Biochemist: The target is a KTSC domain-containing protein from Bacillus: MKRDPVQSTAMKSVGYEVAKQIVEVEFPDGDVYQYYPVPENIYKEFITADSLGTFFNKHIKPHYECRRINK

The starting binder is an antibody Fv: VH: EVKLVESGGGLVKPGGSLKLSCAASGFTFNKDVLSWVRQTADKRLEWVASIDINTVTLYSGSVKGRFTISRDIARNILYLQMSSLRSEDTAMYYCARAILRGFYMEYWGQGTLVTVSA VL: DVVVTQTPLSLPVSLGDQASISCRSSQSLLDTLGNNYLEWYLQKPGQSPKLLIYKGSNRASGVPDRFSGSGSGTDFTLKISRVEAEDLGVYYCFQDLQSPYTFGGGTKLEIK

This is the structural model for those sequences.
């Protein structure tokens, strides 16, 4: 999945696949996780949040199934 | 001052192609949600496409597979590449920008007219 | 697809009247964050549309406080407390909860 760099201490890059509603996150340690199904509006609020890390930990991480994709 | 100026509209035959441009000034282009919205002669508005700050692209069902939204960050230009044009694509095409949050269009250009006619 | 339906299609008023425009969505526009993804635009004659209200009830910059948005979920209302001549034009609601994003059919506010 294509990811773009983000301004955050909690993550390096973020991508979103619209049809499958997958958010993909690269963390500072190089691990890459996918979260699904993240509704489009939640993704939009995520990428525009004042703190991506705070939003992620509150509204994405505890609410969506995830998988690690880079090991 | 935020300005959006569309160009590239014109008359084209069905099945043809056209590339619209939107020149922007007064803001950091890569940090905004940018959209194309069209208005038909009956005054109906239709959202066409958006590109977000993370380069995620979204398309209306009526244009998916035929239109491509893109941007040139260095030149501060938003594009709409239109192909396989149909008569129902005839409209005034507006470039629009959301500054802070969401995909709602806070700033609009003046529009550029596309006419698709035999 | 989410469909938004405006009523009335035409709203004749006298200057100084209160005006009320309704927008109904085919599905709830309220998300788990508590946001309503419904906007209102005004297009004055010969102009591009302008944002009035975002996320159901927030006035955009420079919009007079005589404009107010209310409602949640599927039913939304735009109110103008005292219509002025500069308020005349076509009003559109817009949902941006999920793509394809969709506009209502418009409501023409005009002098009777």
């Amino acid at each position: 999945m294509k990811r773009d760099p983000v301004q955050s201490t909690a993550m390096k890059s973020v991508g979103y696949e619209v049809a499958k509603q997958i958010v993909e996150v690269e963390f500072p340690d190089g691990d890459v996780y996918q979260y699904y199904p993240v509704p489009e509006n939640i993704y939009k609020e995520f990428i525009t949040a004042d703190s991506l890390g705070t939003f992620f930990n509150k509204h994405i991480k505890p609410h969506y199934e995830c998988r690690r994709i880079n090991k | 001052e935020v300005k959006l100026v569309e160009s590239g509209g014109g008359l084209v035959k069905p099945g043809g192609s056209l590339k619209l441009s939107c020149a922007a000034s007064g803001f950091t282009f890569n940090k905004d949600v940018l959209s194309w919205v069209r208005q038909t002669a009956d005054k109906r508005l239709e959202w066409v496409a958006s590109i977000d700050i993370n380069t995620v692209t979204l398309y209306s069902g009526s244009v998916k597979g035929r239109f491509t939204i893109s941007r040139d960050i260095a030149r501060n230009i938003l594009y709409l590449q239109m192909s396989s044009l149909r008569s129902e694509d005839t409209a005034m095409y507006y470039c629009a920008r959301a500054i802070l949050r969401g995909f709602y269009m806070e700033y609009w250009g003046q529009g550029t007219l596309v006419t698709v006619s035999a | 697809d989410v469909v938004v339906t405006q009523t009335p299609l035409s709203l004749p008023v006298s200057l100084g009247d209160q005006a009320s425009i309704s927008c109904r969505s085919s599905q709830s526009l309220l998300d788990t964050l508590g946001n309503n993804y419904l906007e209102w635009y005004l297009q004055k004659p010969g102009q591009s549309p302008k944002l009035l209200i975002y996320k159901g009830s927030n006035r955009a910059s420079g919009v007079p406080d005589r404009f107010s948005g209310s409602g949640s979920g599927t039913d939304f209302t735009l109110k103008i407390s005292r219509v002025e001549a500069e308020d005349l034009g076509v009003y559109y609601c817009f949902q941006d909860l999920q793509s394809p994003y969709t506009f209502g059919g418009g409501t023409k506010l005009e002098i009777k």

Numbering runs sequentially along each chain. Where is the site?

Structural biologist: It centres on the target's helical stretch from E40 to T48, with helical V18, F55 and H59, strand residue Y16, and loop residues including D4 and D50. I prefix binder residues with heavy or light; all others are the target's. Every structure and outcome here is a computed prediction, unconfirmed by experiment. Each step is compared with the working design, the best so far.

Biochemist: What happens with heavy N54F, V56F and F103Q?

Structural biologist: Predicted affinity falls sharply. In CDR-H2, heavy N54 hydrogen-bonds to the V14 backbone and heavy V56 rests against Y16 and Y43, while heavy F103 in CDR-H3 contacts K44. The variant cannot be placed reliably, and no single substitution can be blamed.

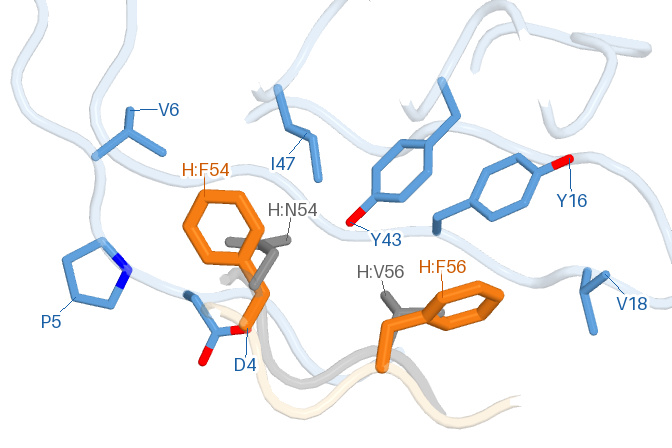
Heavy N54F and V56F near target D4, Y16 and Y43, with old side chains gray, new ones orange and target residues blue. These views use one predicted model apiece and draw its polar contacts as dashes; the description keeps to bonds found in a majority of the models.

Biochemist: And light S99L, in CDR-L3?

Structural biologist: It is a much poorer predicted binder. The serine hydrogen-bonds to E40 through both backbone and side chain. Leucine leaves the pose uncertain, probably because it puts hydrocarbon bulk where a hydroxyl meets a carboxylate.

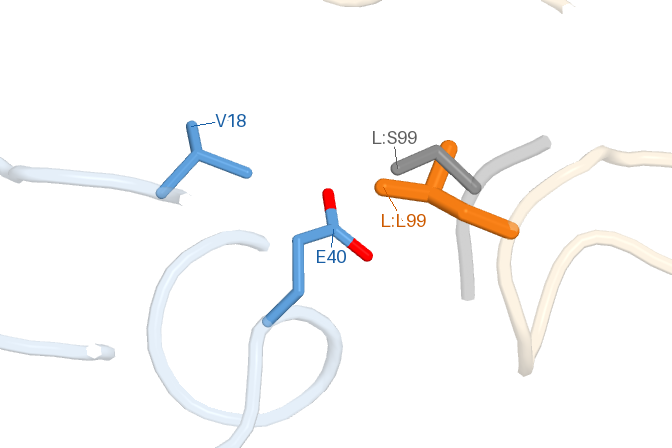
Light S99L beside target V18 and E40.

Biochemist: How does light L33Y fare?

Structural biologist: It is predicted to be strongly deleterious. This CDR-L1 leucine nestles among I42, E45, F55 and H59. Tyrosine yields no dependable pose, so I suspect its longer, rigid side chain does not fit.

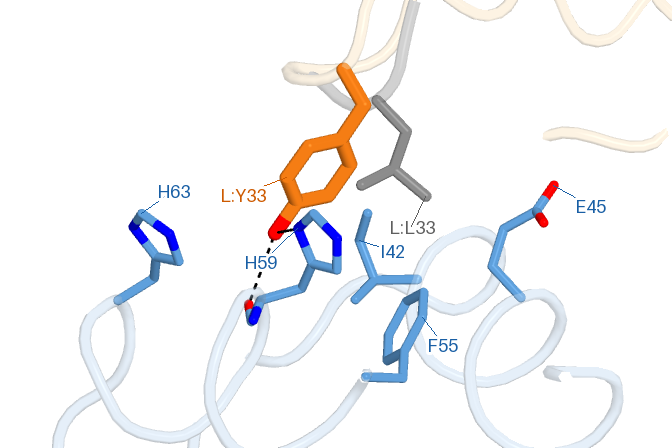
Light L33Y among target I42, E45, F55 and H59.

Biochemist: What about heavy V33F, in CDR-H1?

Structural biologist: Predicted affinity rises, and this becomes the working design. Valine makes no consistent contact, whereas phenylalanine reaches K44, whose long hydrocarbon stem can support a ring. Heavy R101 also settles against D50, and heavy F103 and light N35 gain contact with E45. The ring probably fills a gap.

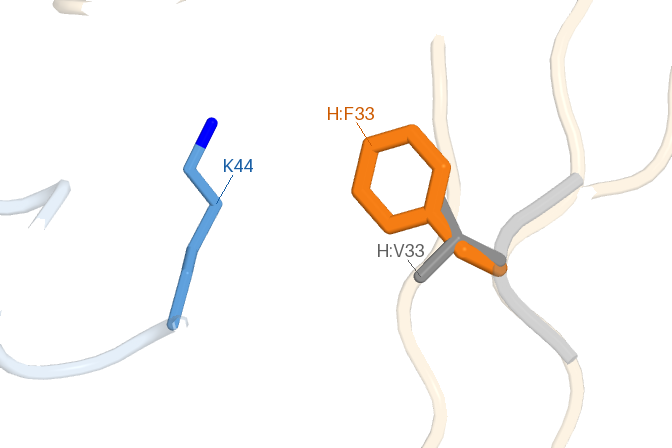
Heavy V33F next to target K44.

Biochemist: What does heavy V56Q do?

Structural biologist: It gives a poorer predicted binder. Glutamine touches V18 but gives up valine's packing against Y16 and Y43. The hydrogen bonds from the heavy T55 backbone to D4 and from light N35 to E45 also disappear. Those target rings seem to prefer a compact, nonpolar partner, so valine stays.

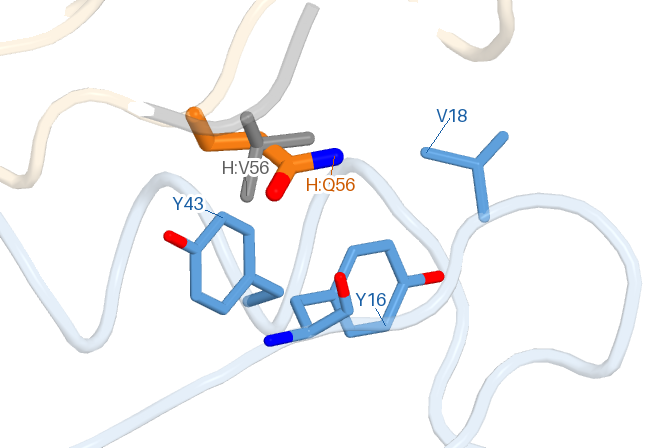
Heavy V56Q with target Y16, V18 and Y43.

Biochemist: Suppose we combine heavy D52E and light Y101R.

Structural biologist: Predicted affinity drops steeply. Heavy D52, in CDR-H2, hydrogen-bonds to Y43 and touches I47; light Y101, in CDR-L3, hydrogen-bonds to E40 and K44. The variant has no trustworthy pose. Arginine might repel K44, or the longer glutamate might fit badly, but the effects are inseparable.

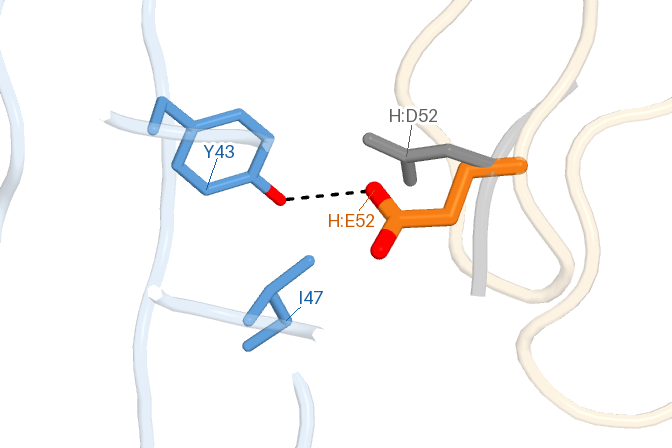
Heavy D52E near target Y43 and I47.

Biochemist: And heavy R101F with light L97V?

Structural biologist: The pair is predicted to be highly deleterious. Heavy R101 in CDR-H3 forms a salt bridge with D50, while phenylalanine finds no lasting partner. In CDR-L3, shortening light L97 leaves it only grazing N41, against which the leucine packs. Either loss could matter.

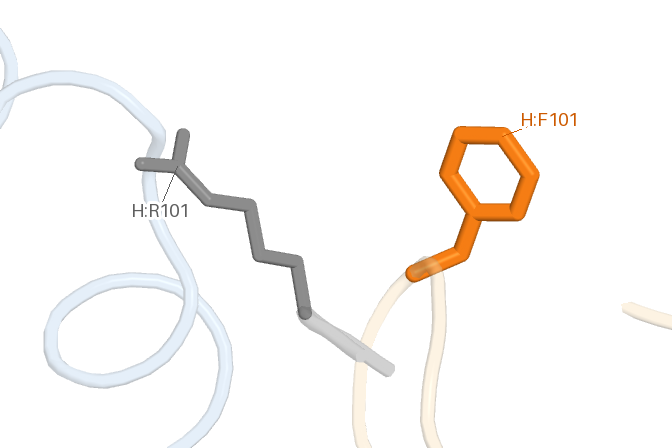
Heavy R101F, with the old binder laid onto the new pose and no target residue close enough to draw.

Biochemist: What comes of heavy I53F, light D96N and light Q98E?

Structural biologist: This is a better predicted binder, and all three carry forward. Heavy F53 in CDR-H2 leans on I47, as isoleucine does. In CDR-L3, light N96 keeps the backbone hydrogen bond to K44, and light E98 remains at the fringe of E40. Heavy K31 gains a hydrogen bond to the A49 backbone and heavy N54 reaches I47, though heavy D52 and heavy R101 lose some packing. These contacts do not clearly explain the gain.

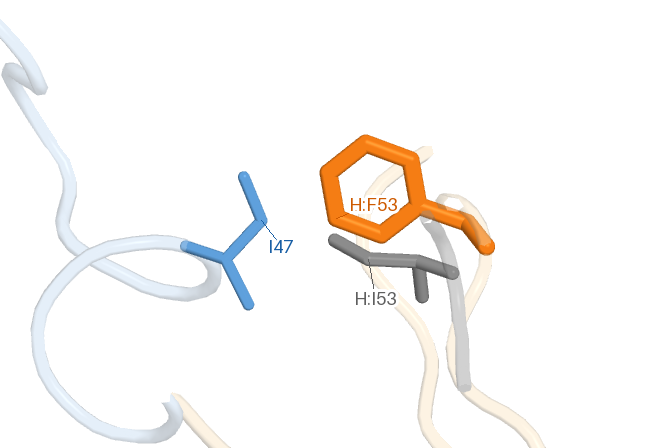
Heavy I53F beside target I47.

Biochemist: How about heavy K31Y and F33D, both in CDR-H1?

Structural biologist: Predicted affinity falls a long way. Heavy K31 contacts T48 and the A49 backbone, and heavy F33 lies against K44; the variant's placement is unreliable. Aspartate could in principle pair with K44, but it sacrifices the ring that helped earlier. The tyrosine may share the blame.

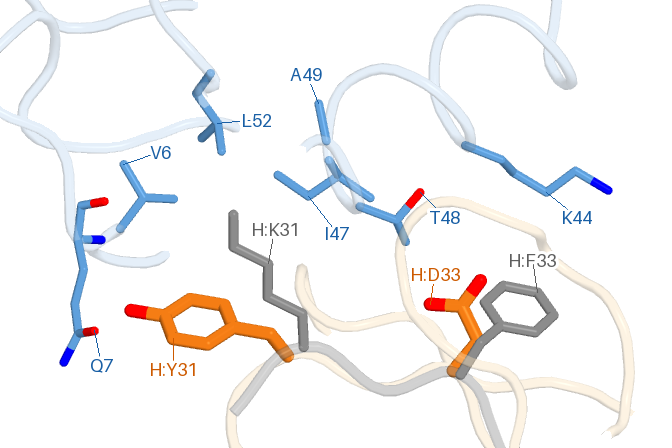
Heavy K31Y and F33D near target K44, T48 and A49, with the variant laid onto the earlier design's pose.

Biochemist: What follows from heavy F103H, heavy Y104Q and light Y101G?

Structural biologist: A far poorer predicted binder, with no convincing pose. Heavy F103 covers K44 and E45, while its neighbour heavy Y104 has no regular target contact. Glycine removes the light Y101 side chain that engages E40 and K44, a plausible cause, though not an isolated one.

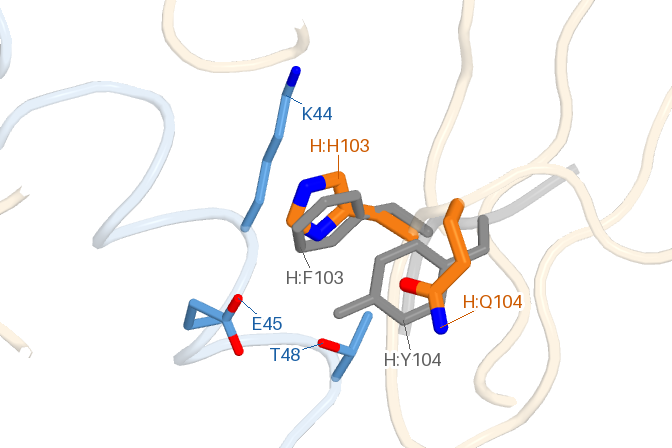
Heavy F103H and Y104Q with target K44, E45 and T48.

Biochemist: And heavy N54L?

Structural biologist: That is predicted to be beneficial, and it joins the working design. Asparagine touches D4 and I47 and hydrogen-bonds to Y43 and the V14 backbone. Leucine forfeits those bonds but packs against D4, V6, V14 and I47, and heavy D52 regains I47. A medium-sized hydrophobic side chain apparently suits this largely nonpolar patch.

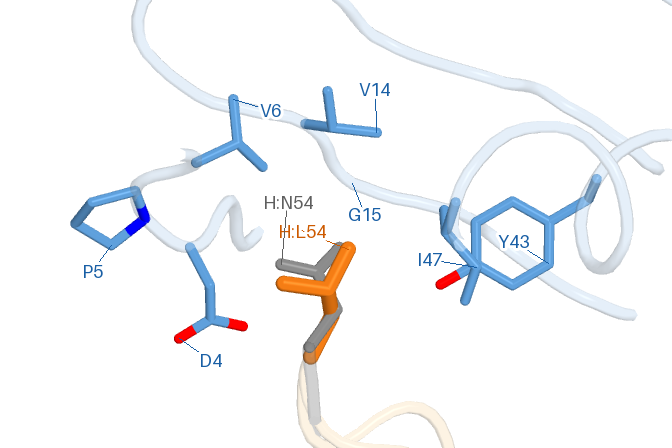
Heavy N54L among target D4, V6, V14 and I47.

Biochemist: In CDR-L1, what do light D31Y and Y37T do?

Structural biologist: Predicted affinity falls heavily. Light Y31 trades aspartate's hydrogen bond to N41 for packing on N41, I42 and E45 and a hydrogen bond to E45. Light T37 loses tyrosine's bond to E45 and scarcely reaches N41. The light N96 and L97 backbones gain bonds to N41, but the salt bridge from light K55 to E45 breaks, and heavy K31 and L54 lose contacts. The additions apparently cannot offset the losses.

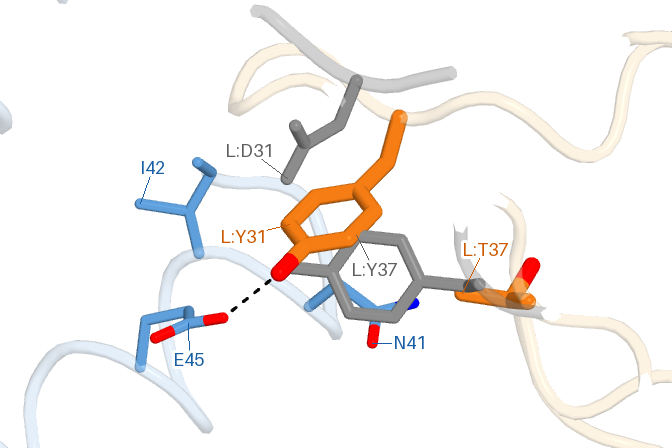
Light D31Y and Y37T facing target N41, I42 and E45.

Biochemist: And light D31T with Y37K?

Structural biologist: The predicted binder is poorer. Light T31 touches N41 without the hydrogen bond. Light K37 forms a salt bridge with E45, but light K55 loses its own, so the pairing may simply change hands. Heavy F103 and light N35 gain contacts, while heavy F33 leaves K44 and heavy K31 releases A49. The working design keeps light D31 and Y37.

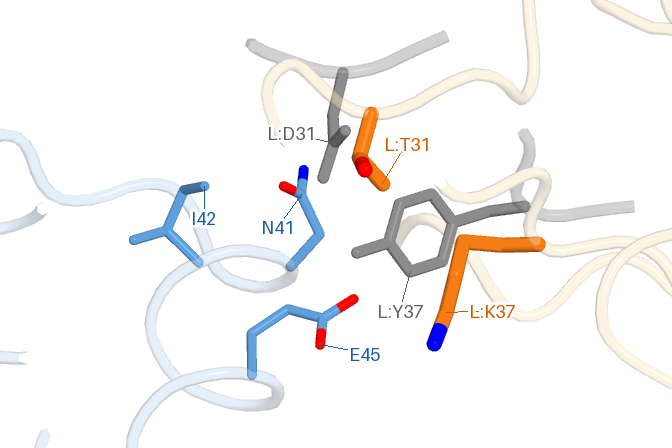
Light D31T and Y37K beside target N41, I42 and E45.

Biochemist: What about heavy D52I and F103Y?

Structural biologist: Predicted affinity rises, and both are kept. Heavy I52 exchanges the Y43 hydrogen bond and I47 contact for packing against Y43 and K44. Heavy Y103 retains the ring contacts with K44 and E45 and adds a hydrogen bond to E45. CDR-H2 also rearranges its contacts: heavy F53 meets D4, heavy T55 meets K2, and heavy L54 swaps its packing for a backbone bond to D4. Heavy K31 lets go of A49. Either the added nonpolar contact or the hydroxyl could explain the gain.

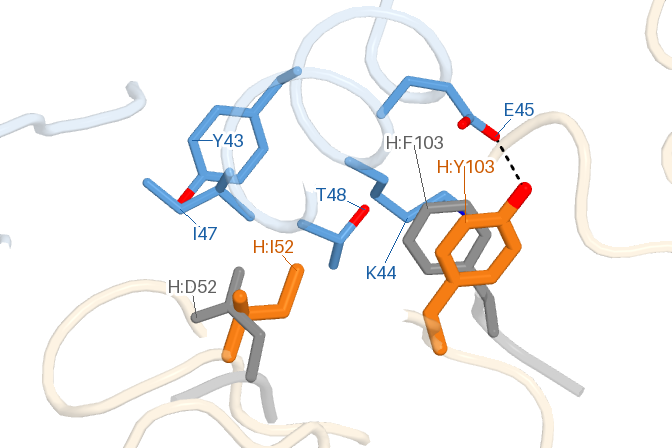
Heavy D52I and F103Y around target Y43, K44 and E45.

Biochemist: And heavy L54K with light N96E and L97S?

Structural biologist: Together they are predicted to be severely deleterious. Light E96 adds a salt bridge with K44 to its backbone bond, and light S97 replaces packing on N41 with hydrogen bonds. However, heavy K54 loses the backbone bond to D4, hardly touching it, and light D31 loses its bond to N41. Giving up the leucines may outweigh the new polar contacts.

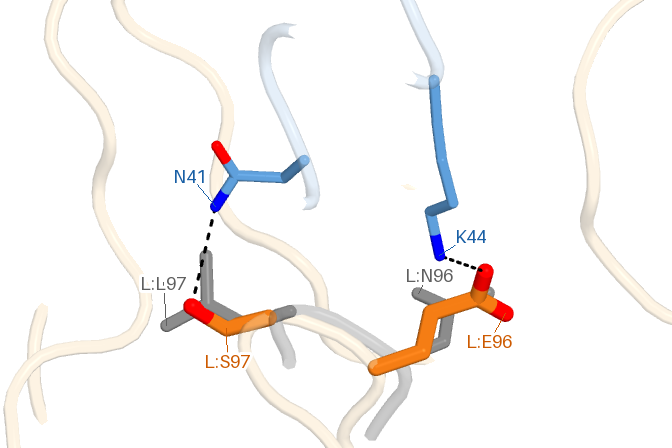
Light L97S and N96E with target N41 and K44.

Biochemist: Which design is best overall?

Structural biologist: The one carrying heavy V33F, D52I, I53F, N54L and F103Y with light D96N and Q98E. It is a far better predicted binder than the start, with a confidently modelled interface.

Its sequence is: VH: EVKLVESGGGLVKPGGSLKLSCAASGFTFNKDFLSWVRQTADKRLEWVASIIFLTVTLYSGSVKGRFTISRDIARNILYLQMSSLRSEDTAMYYCARAILRGYYMEYWGQGTLVTVSA VL: DVVVTQTPLSLPVSLGDQASISCRSSQSLLDTLGNNYLEWYLQKPGQSPKLLIYKGSNRASGVPDRFSGSGSGTDFTLKISRVEAEDLGVYYCFQNLESPYTFGGGTKLEIK

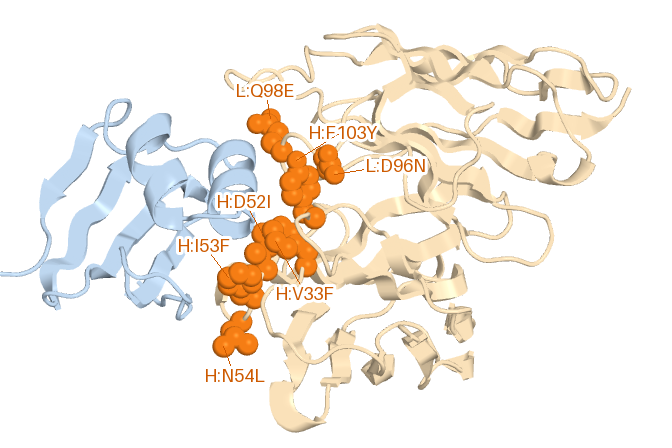
The whole final complex, with the target pale blue, the binder pale orange and side chains that differ from the start as orange spheres.

Biochemist: So what does this target want from a binder?

Structural biologist: The predictions favor nonpolar packing around Y43, K44 and I47, with polar partners for E40, N41 and E45. Single substitutions give the clearest evidence: an aromatic at heavy 33, leucine at heavy 54, compact valine at heavy 56, leucine at light 33 and a small hydroxyl-bearing residue at light 99.

Combined substitutions suggest, less firmly, isoleucine at heavy 52, phenylalanine at heavy 53 and tyrosine at heavy 103. They also support keeping heavy R101 for D50, light D31 and L97 for N41, light Y37 and K55 for E45, and light Y101 for E40 and K44.

The predictions disfavor tyrosine at light 33, leucine at light 99 and glutamine at heavy 56. Be wary, too, of chasing salt bridges at the expense of existing contacts: the variants that add one to K44 or E45 are both poorer predicted binders.